Side-chain swaps in a minibinder against a cupin protein

The target is a cupin domain-containing protein from Bacteroidota.

Target sequence: MNRDQAVTPKNYLKAIRLINIEGDKCAFEIGKVPIRQHINANYFFAQTDVSSLERIPHPAPRRQYVITLKGKLRFTVSNGETFIIEPGIILIANDIAGEGHTWEVVDGDEWERIYIPLEDSVEDYFIADY

Starting binder sequence: MLEISFGEAFEVLRDFIRLYRYLKRRYDVVDASAKNGILYFKKKNGDIIKMTKEEFKAIITRV

A model of the two together, with the target as the first chain:
């Protein structure tokens, strides 16, 4: 590691983390993950289905990374705030209880994604922007 | 044990989803997953296609 070199956005990927907050509400944090950080990928699965009826808020079924390979999605959390997911942004689903979130495809009609589950004790390497 | 970096994830996993799309069209596959170096593709009728990482690499380089 070059200790004289400033940390730059090139050493990170943008990430957004869904979380549970007080009152069974879903919220999100904007931040990043280190681009060279390794994670356990012994188990993952693909999903390409999209549902036009996915309007009912739902929590994530487990802690997981969501790696988007194609599509542009708008996610909505409990207070009505939204964020965009597209290739290059790491989504971390940690809202495993409570009201959860909704999502809709906002560009085209496709969402190709891979889910990588995280075991409860495993760090997600998320670094919040602040 | 399989590990990938966040930077590698988008490229490495793209090949997996590409194969899944092909198998959906060709063999009516409806689910795709990987566990401990083995890929699993479940057909609509319940049959499961298993392949190793090595078999996957060989197939993907032919297409």
């Amino acid at each position: 590691m070059n200790r004289d070199q400033a940390v730059t956005p090139k050493n990170y990927l943008k990430a957004i983390r869904l979380i549970n907050i007080e009152g069974d509400k879903c919220a999100f944090e904007i931040g990043k993950v280190p681009i060279r950080q390794h994670i356990n990928a012994n188990y993952f699965f693909a999903q390409t289905d999209v549902s036009s009826l996915e309007r009912i808020p739902h929590p994530a079924p487990r802690r997981q990374y969501v790696i988007t390979l194609k599509g542009k999605l708008r996610f909505t959390v409990s207070n009505g705030e939204t964020f965009i997911i597209e290739p290059g942004i790491i989504l971390i689903a940690n809202d495993i209880a409570g009201e959860g979130h909704t999502w809709e495809v906002v560009d085209g009609d496709e969402w190709e994604r891979i889910y990588i589950p995280l075991e409860d004790s495993v760090e997600d390497y998320f670094i919040a922007d602040y | 044990m399989l590990e990938i970096s966040f930077g590698e994830a988008f490229e490495v996993l793209r090949d997996f989803i590409r194969l899944y799309r092909y198998l959906k069209r060709r063999y009516d596959v409806v689910d795709a997953s990987a566990k401990n170096g083995i890929l699993y593709f479940k057909k609509k009728n319940g049959d499961i296609i298993k392949m190793t990482k090595e078999e996957f690499k060989a197939i993907i380089t032919r297409v």

All structures here are computed models, and the binding outcomes drawn from them are predictions, not measurements.

The first design makes the binder swaps Leu2→Asn + Phe10→Arg + Lys24→Val + Ala34→Ser. Originally, Leu2 touches target Ala41 and Asn42, Phe10 covers target Ile67, Leu69 and Ile90, Lys24 hydrogen-bonds to target Thr48, and Ala34 meets target Phe44. Owing to these swaps, the modelled complex weakens greatly. No reliable pose emerges, but placing charged arginine on a hydrophobic patch is a plausible cost. The starting binder remains the current lead.

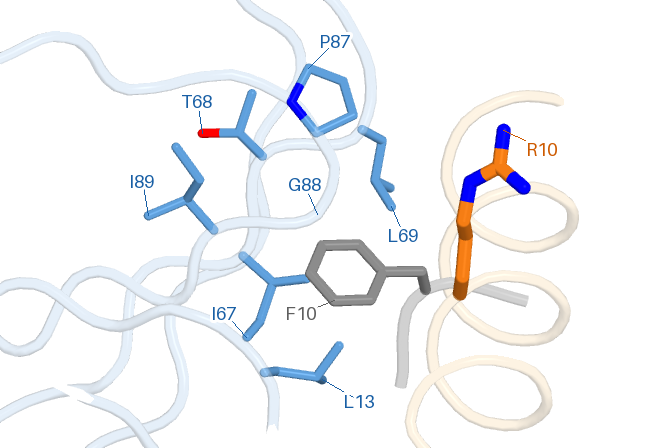
Phe10→Arg overlaid on the earlier pose, with the old side chain gray, the new one orange and target residues, including Ile67 and Leu69, blue. In every panel, a dashed line is a polar contact in that particular model; the text goes by what most predictions agree on, which may be fewer bonds.

Next comes Phe6→Met + Leu13→Tyr + Phe16→Thr, all on the binder's first helix. Phe6 sits among target Val33, Ile35, Tyr65 and Ile90, while binder Leu13 and Phe16 share target Phe44 and Ile114. Carrying these swaps, the binder is predicted to attach far less firmly. Its placement is uncertain, though losing the phenylalanine rings may leave hydrophobic surface poorly covered.

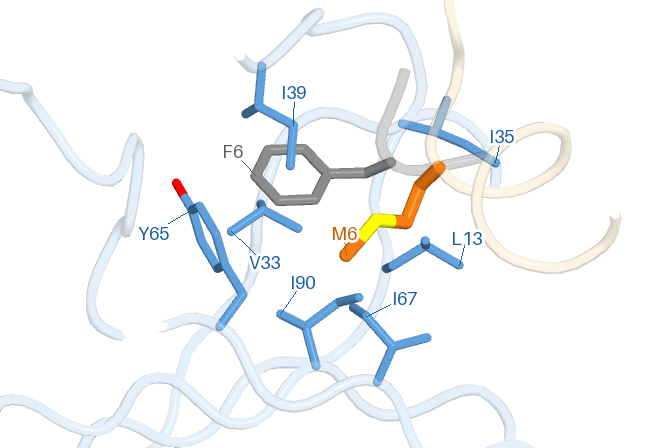
Phe6→Met overlaid on the earlier pose, among target Val33, Ile35 and Tyr65.

The third design is Phe6→Trp + Phe10→Val + Leu13→Tyr + Arg21→Asn, changing that same hydrophobic face and the arginine that forms a salt bridge with target Glu112. Its predicted affinity is far lower than the current lead's. Trp6 and Tyr13 still find hydrophobic partners, but Val10 makes no lasting contact and Asn21 offers Glu112 only a hydrogen bond. The lost packing and charge pairing are likely costs.

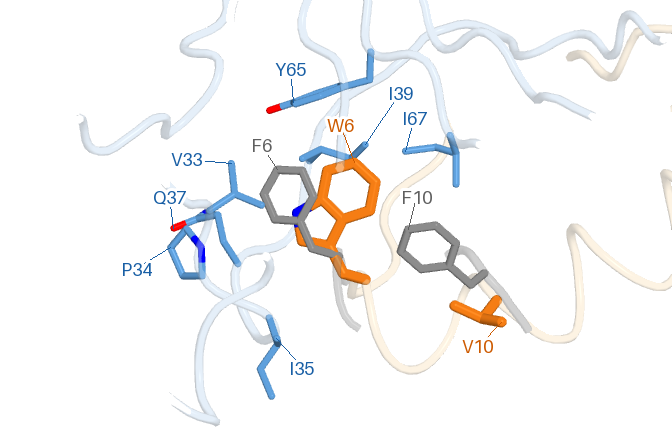
Phe6→Trp + Phe10→Val with target Val33, Ile35, Tyr65 and Ile67.

In Leu2→Met + Tyr20→Asn + Lys35→Ala, the outgoing residues rest on target Ala41, Ala46 and Tyr43, respectively. With these swaps, the predicted complex weakens sharply. Met2 keeps its backbone bond and reaches target Phe44, but Asn20 and Ala35 only graze the target, and binder Lys24 loses its bond to target Thr48. The shorter side chains probably give up useful coverage.

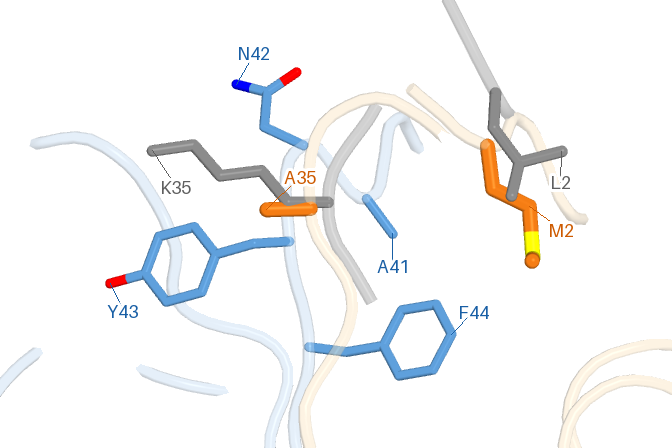
Leu2→Met + Lys35→Ala beside target Ala41 through Phe44.

The fifth design tries Phe6→Tyr + Arg14→Asp + Phe16→Trp. Phe6 occupies its hydrophobic pocket, Arg14 brushes target Leu69, and Phe16 lies against target Phe44, Ala46 and Ile114. This binder is expected to attach much less firmly. The model cannot place it with confidence, so a buried hydroxyl, the reversed charge and crowding all remain possible causes.

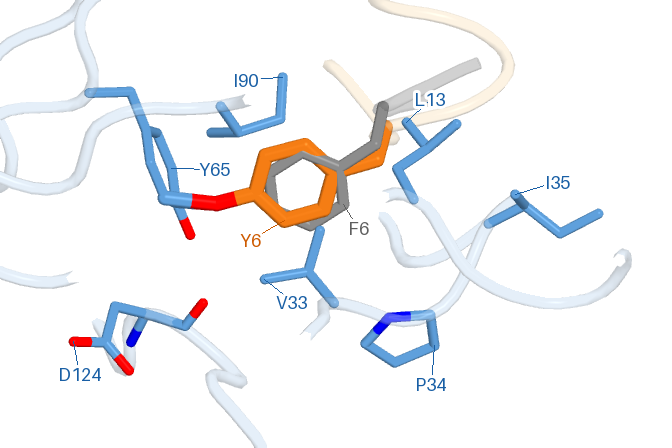
Phe6→Tyr among target Val33, Ile35, Tyr65 and Ile90.

Leu2→Phe + Glu8→Phe + Arg21→Tyr puts aromatic rings in place of residues that lean on target Ala41, skim target His38 and pair with target Glu112, respectively. Predicted affinity falls far below the current lead's. There is no dependable pose to inspect, although tyrosine cannot preserve the salt bridge, which may contribute.

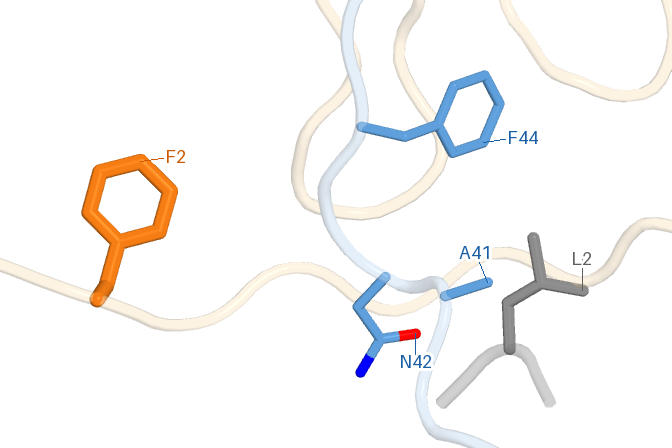
Leu2→Phe overlaid on the earlier pose, near target Ala41, Asn42 and Phe44.

The seventh design is Leu2→Ser + Glu3→Tyr + Phe10→Trp + Leu13→Tyr. Leu2 touches target Ala41, Glu3 meets target His38 and Ile39, and both helix residues contact target Ile67 and Leu69. After these swaps, the modelled complex holds about as well as before, and none is carried forward. Ser2 makes backbone bonds with target Ala41 and Asn42, Tyr3 adds target Asn40, Trp10 covers the old patch, and Tyr13 trades target Ile67 for Ile116. Large rings seem tolerable at binder positions 10 and 13, though gains and losses could be cancelling.

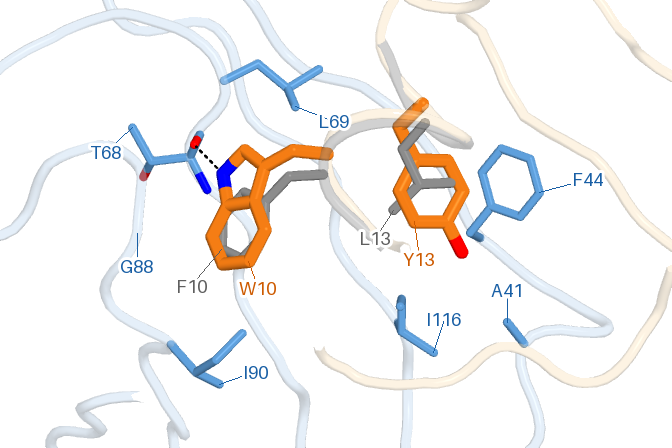
Phe10→Trp + Leu13→Tyr with target Phe44, Thr68, Leu69 and Ile116.

Ile4→Val + Phe10→Val + Ala34→Glu alters residues that touch target Ala41, the target's Ile67 patch and target Phe44, respectively. Carrying them, the binder is predicted to hold far less firmly. Backbone bonds at positions 4 and 34 survive, but Val4 loses Ala41 and Val10 retains only target Leu69. Valine is hydrophobic, yet apparently too short to stand in for the ring.

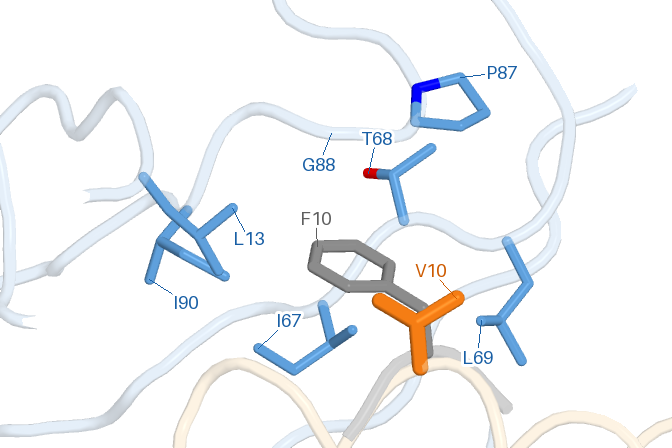
Phe10→Val facing target Ile67, Leu69 and Ile90.

The ninth design combines Glu8→Trp + Arg14→Met + Ile17→Glu + Ala32→Gly. Glu8 and Arg14 hardly reach the target, Ile17 nestles against target Leu69, Glu112 and Ile114, and Ala32 shares a backbone bond with target Ala46. Computed affinity is far lower than the current lead's. No trustworthy pose results. Glu17 may be repelled by target Glu112, and flexible glycine may loosen the binder's second strand.

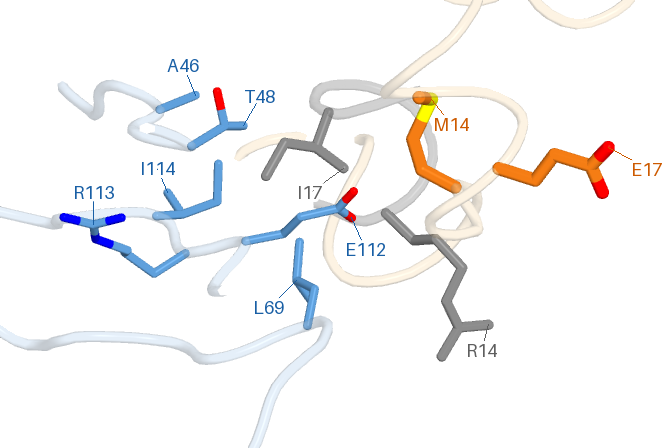
Ile17→Glu + Arg14→Met overlaid on the earlier pose, near target Leu69, Glu112 and Ile114.

Next is Met1→Leu + Glu3→Arg + Ala34→Leu. Met1 grazes target Asn40 and Asn42, Glu3 lies on target His38 and Ile39, and Ala34 pairs with target Phe44. Owing to these swaps, the modelled complex weakens. Both leucines now touch target Asn42, and Arg3 bonds to the backbone of target His38, while binder Ile17 loses target Arg113. These contacts do not clearly explain the decline.

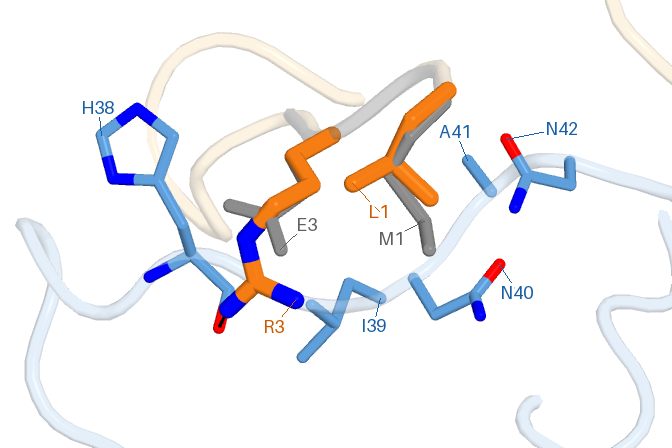
Glu3→Arg + Met1→Leu along target His38 through Asn42.

The eleventh design is Glu3→Tyr + Ile4→Leu + Asn36→Asp + Leu39→Phe. Glu3 and Ile4 run alongside target Ile39, Asn36 shares a backbone bond with target Asn42, and binder Leu39 has no steady partner. Carrying these swaps, the binder is predicted to attach more firmly, and it becomes the current lead. Tyr3 adds target Asn40, Leu4 preserves the old contacts, Asp36 bonds more extensively with target Asn42, and Phe39 just reaches target Phe44. Fuller contact along this stretch probably helps, though no single swap can be credited.

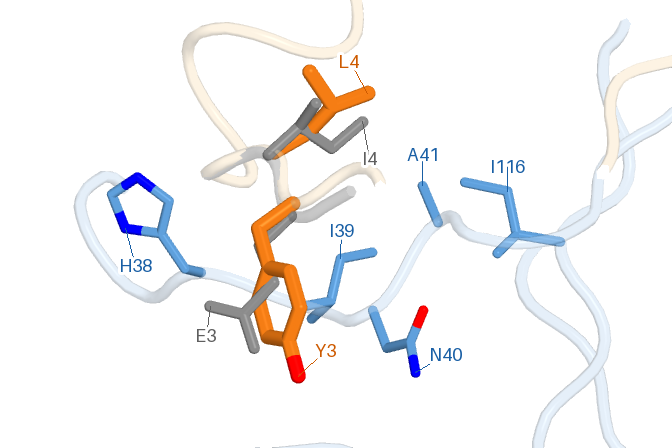
Ile4→Leu + Glu3→Tyr beside target His38, Ile39, Asn40 and Ala41.

On that background comes Phe10→Trp + Arg14→Met + Ala32→Gln. Phe10 now touches target Leu13 as well as Ile67 and Ile90, Arg14 skims target Leu69, and Ala32 pairs backbones with target Ala46. Predicted affinity is much lower than the current lead's. Trp10 and Met14 both contact target Leu69, and Gln32 bonds to Ala46, but the backbone pairing there disappears and binder Tyr20 loses Ala46 too. Since Trp10 was tolerated earlier, disturbed strand pairing is a reasonable suspect.

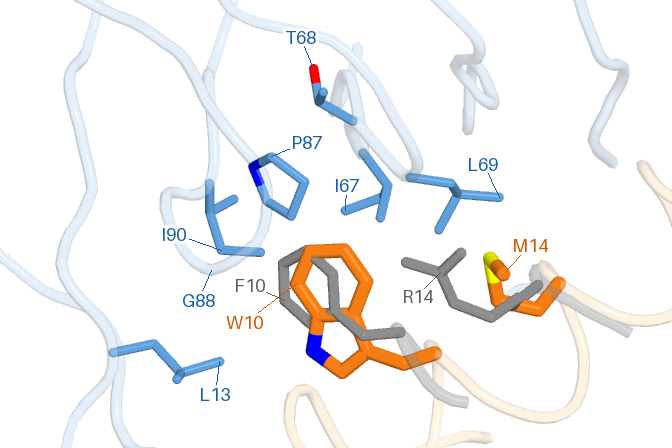
Phe10→Trp + Arg14→Met near target Ile67, Leu69 and Ile90.

The thirteenth design tries Phe6→Trp + Leu13→Phe + Ala34→Phe. Phe6 sits in the pocket by target Val33 and Tyr65, binder Leu13 touches target Phe44, Ile67 and Ile114, and Ala34 meets target Phe44. Owing to these swaps, the modelled complex strengthens, making this the current lead. Trp6 gives up its backbone bonds and some contacts but reaches target Leu13 and Ile67. Phe13 adds target Leu69 and Ile116, Phe34 adds target Asn42, and binder Phe39 settles onto target Phe44. Together, the larger rings seem to fill the hydrophobic surface better.

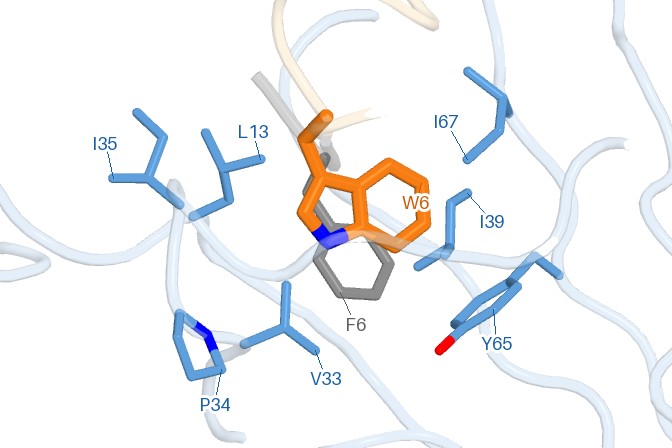
Phe6→Trp among target Leu13, Val33, Tyr65 and Ile67.

Leu2→Met + Ser5→Asn + Arg21→Asn + Phe39→Leu follows. Leu2 contacts target Ala41 and Asn42, Ser5 brushes target Arg36, Arg21 pairs with target Glu112, and Phe39 rests on target Phe44. With these swaps, the binder is expected to attach far less firmly. Met2 shifts toward target Tyr43 and Phe44, Asn5 stays peripheral, Asn21 reduces the salt bridge to a hydrogen bond, and Leu39 loses contact. The last two changes offer the likeliest explanation.

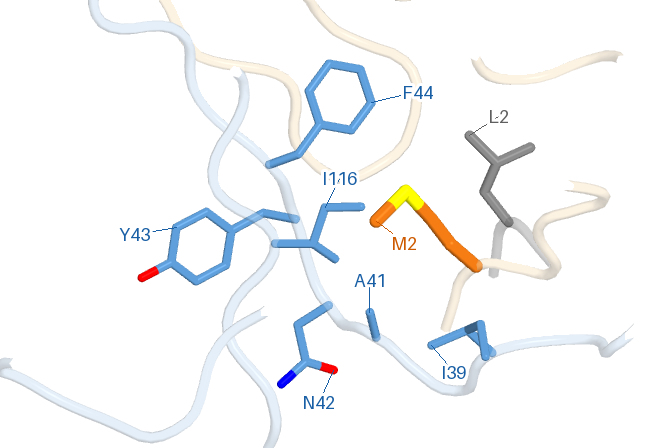
Leu2→Met near target Ala41, Tyr43 and Phe44.

The fifteenth design is Leu4→Glu + Ile17→Tyr + Lys35→Trp + Asp36→Thr. Leu4 and Asp36 make backbone bonds with target Ile39 and Asn42, Ile17 touches target Leu69, Glu112 and Ile114, and Lys35 lies on target Tyr43. Predicted affinity is similar to that of the current lead, which stays. Tyr17 adds bonds to the backbone of target Gln47 and Arg113, while Trp35 and Thr36 keep the old partners. The binder's N-terminal segment slips, with Glu4 now pairing with target Gln37, which may offset any gain on the helix.

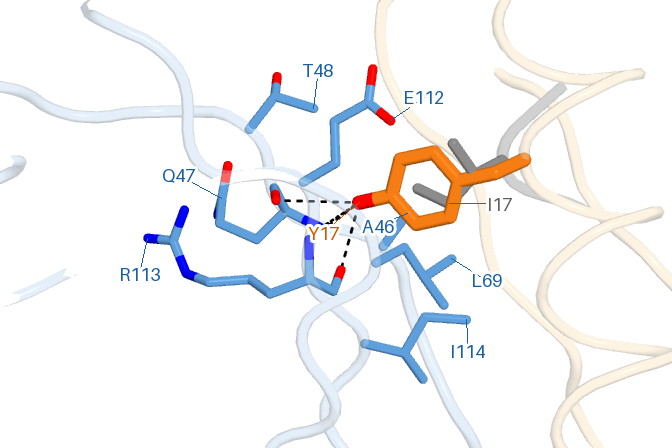
Ile17→Tyr with target Gln47, Leu69, Arg113 and Ile114.

In Glu8→Leu + Ser33→Thr + Phe39→Gly, the outgoing residues graze target His38, touch target Phe45 and cover target Phe44, respectively. Owing to these swaps, the predicted complex weakens greatly. Leu8 and Gly39 make no lasting contact, and Thr33 turns to target Tyr43. Losing the ring at position 39 is again a likely cost, and glycine may also destabilize its strand.

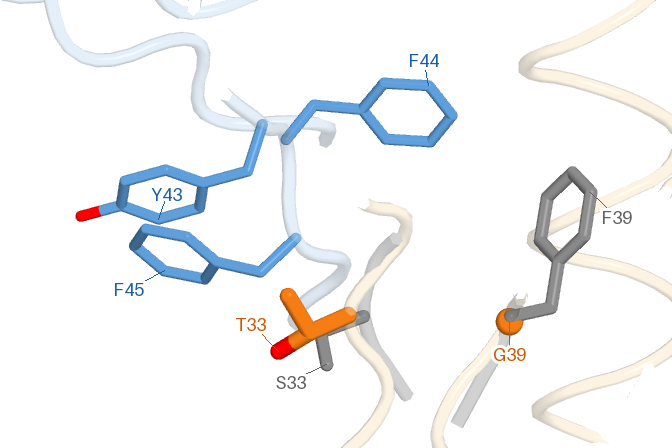
Ser33→Thr + Phe39→Gly beside target Tyr43, Phe44 and Phe45.

The best design overall is the thirteenth, predicted to bind far more strongly than the starting binder, with a confidently modelled interface. It carries Glu3→Tyr + Ile4→Leu + Phe6→Trp + Leu13→Phe + Ala34→Phe + Asn36→Asp + Leu39→Phe.

Final binder sequence: MLYLSWGEAFEVFRDFIRLYRYLKRRYDVVDASFKDGIFYFKKKNGDIIKMTKEEFKAIITRV

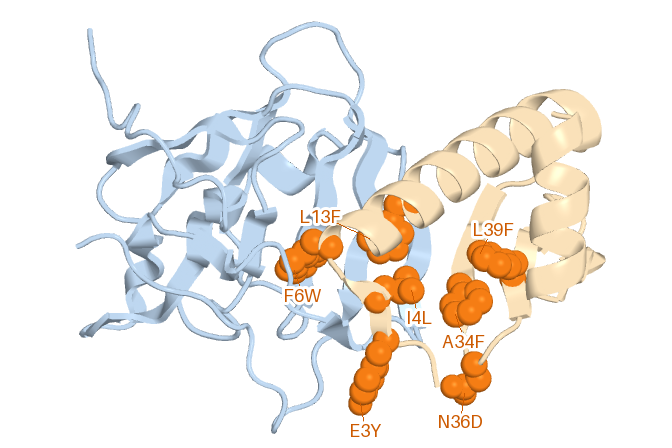
The final complex, with the target pale blue, the binder pale orange and side chains that differ from the start as orange spheres.

Against this target, the predictions favor a helix with a large hydrophobic face. Binder Trp6 fills the pocket around target Val33 and Tyr65, Phe10 covers target Ile67, and Phe13, Phe16 and Ile17 spread over target Phe44, Leu69 and Ile114. Farther along, they favor a ring at binder position 20, against target Ala46 and Thr48, and a positive charge at 21, opposite target Glu112.

They also favor backbone pairing from binder positions 2, 4, 32, 34 and 36 to the target stretch from Ile39 to Ala46, supported by binder Tyr3 and by rings at 34 and 39 on target Phe44. Because swaps come in groups, individual preferences are inferences. The models argue against small or charged residues at binder position 10, an acid at 17, removing the rings at 16, 20 or 39, neutralizing Arg21, and disturbing the strand at Ala32.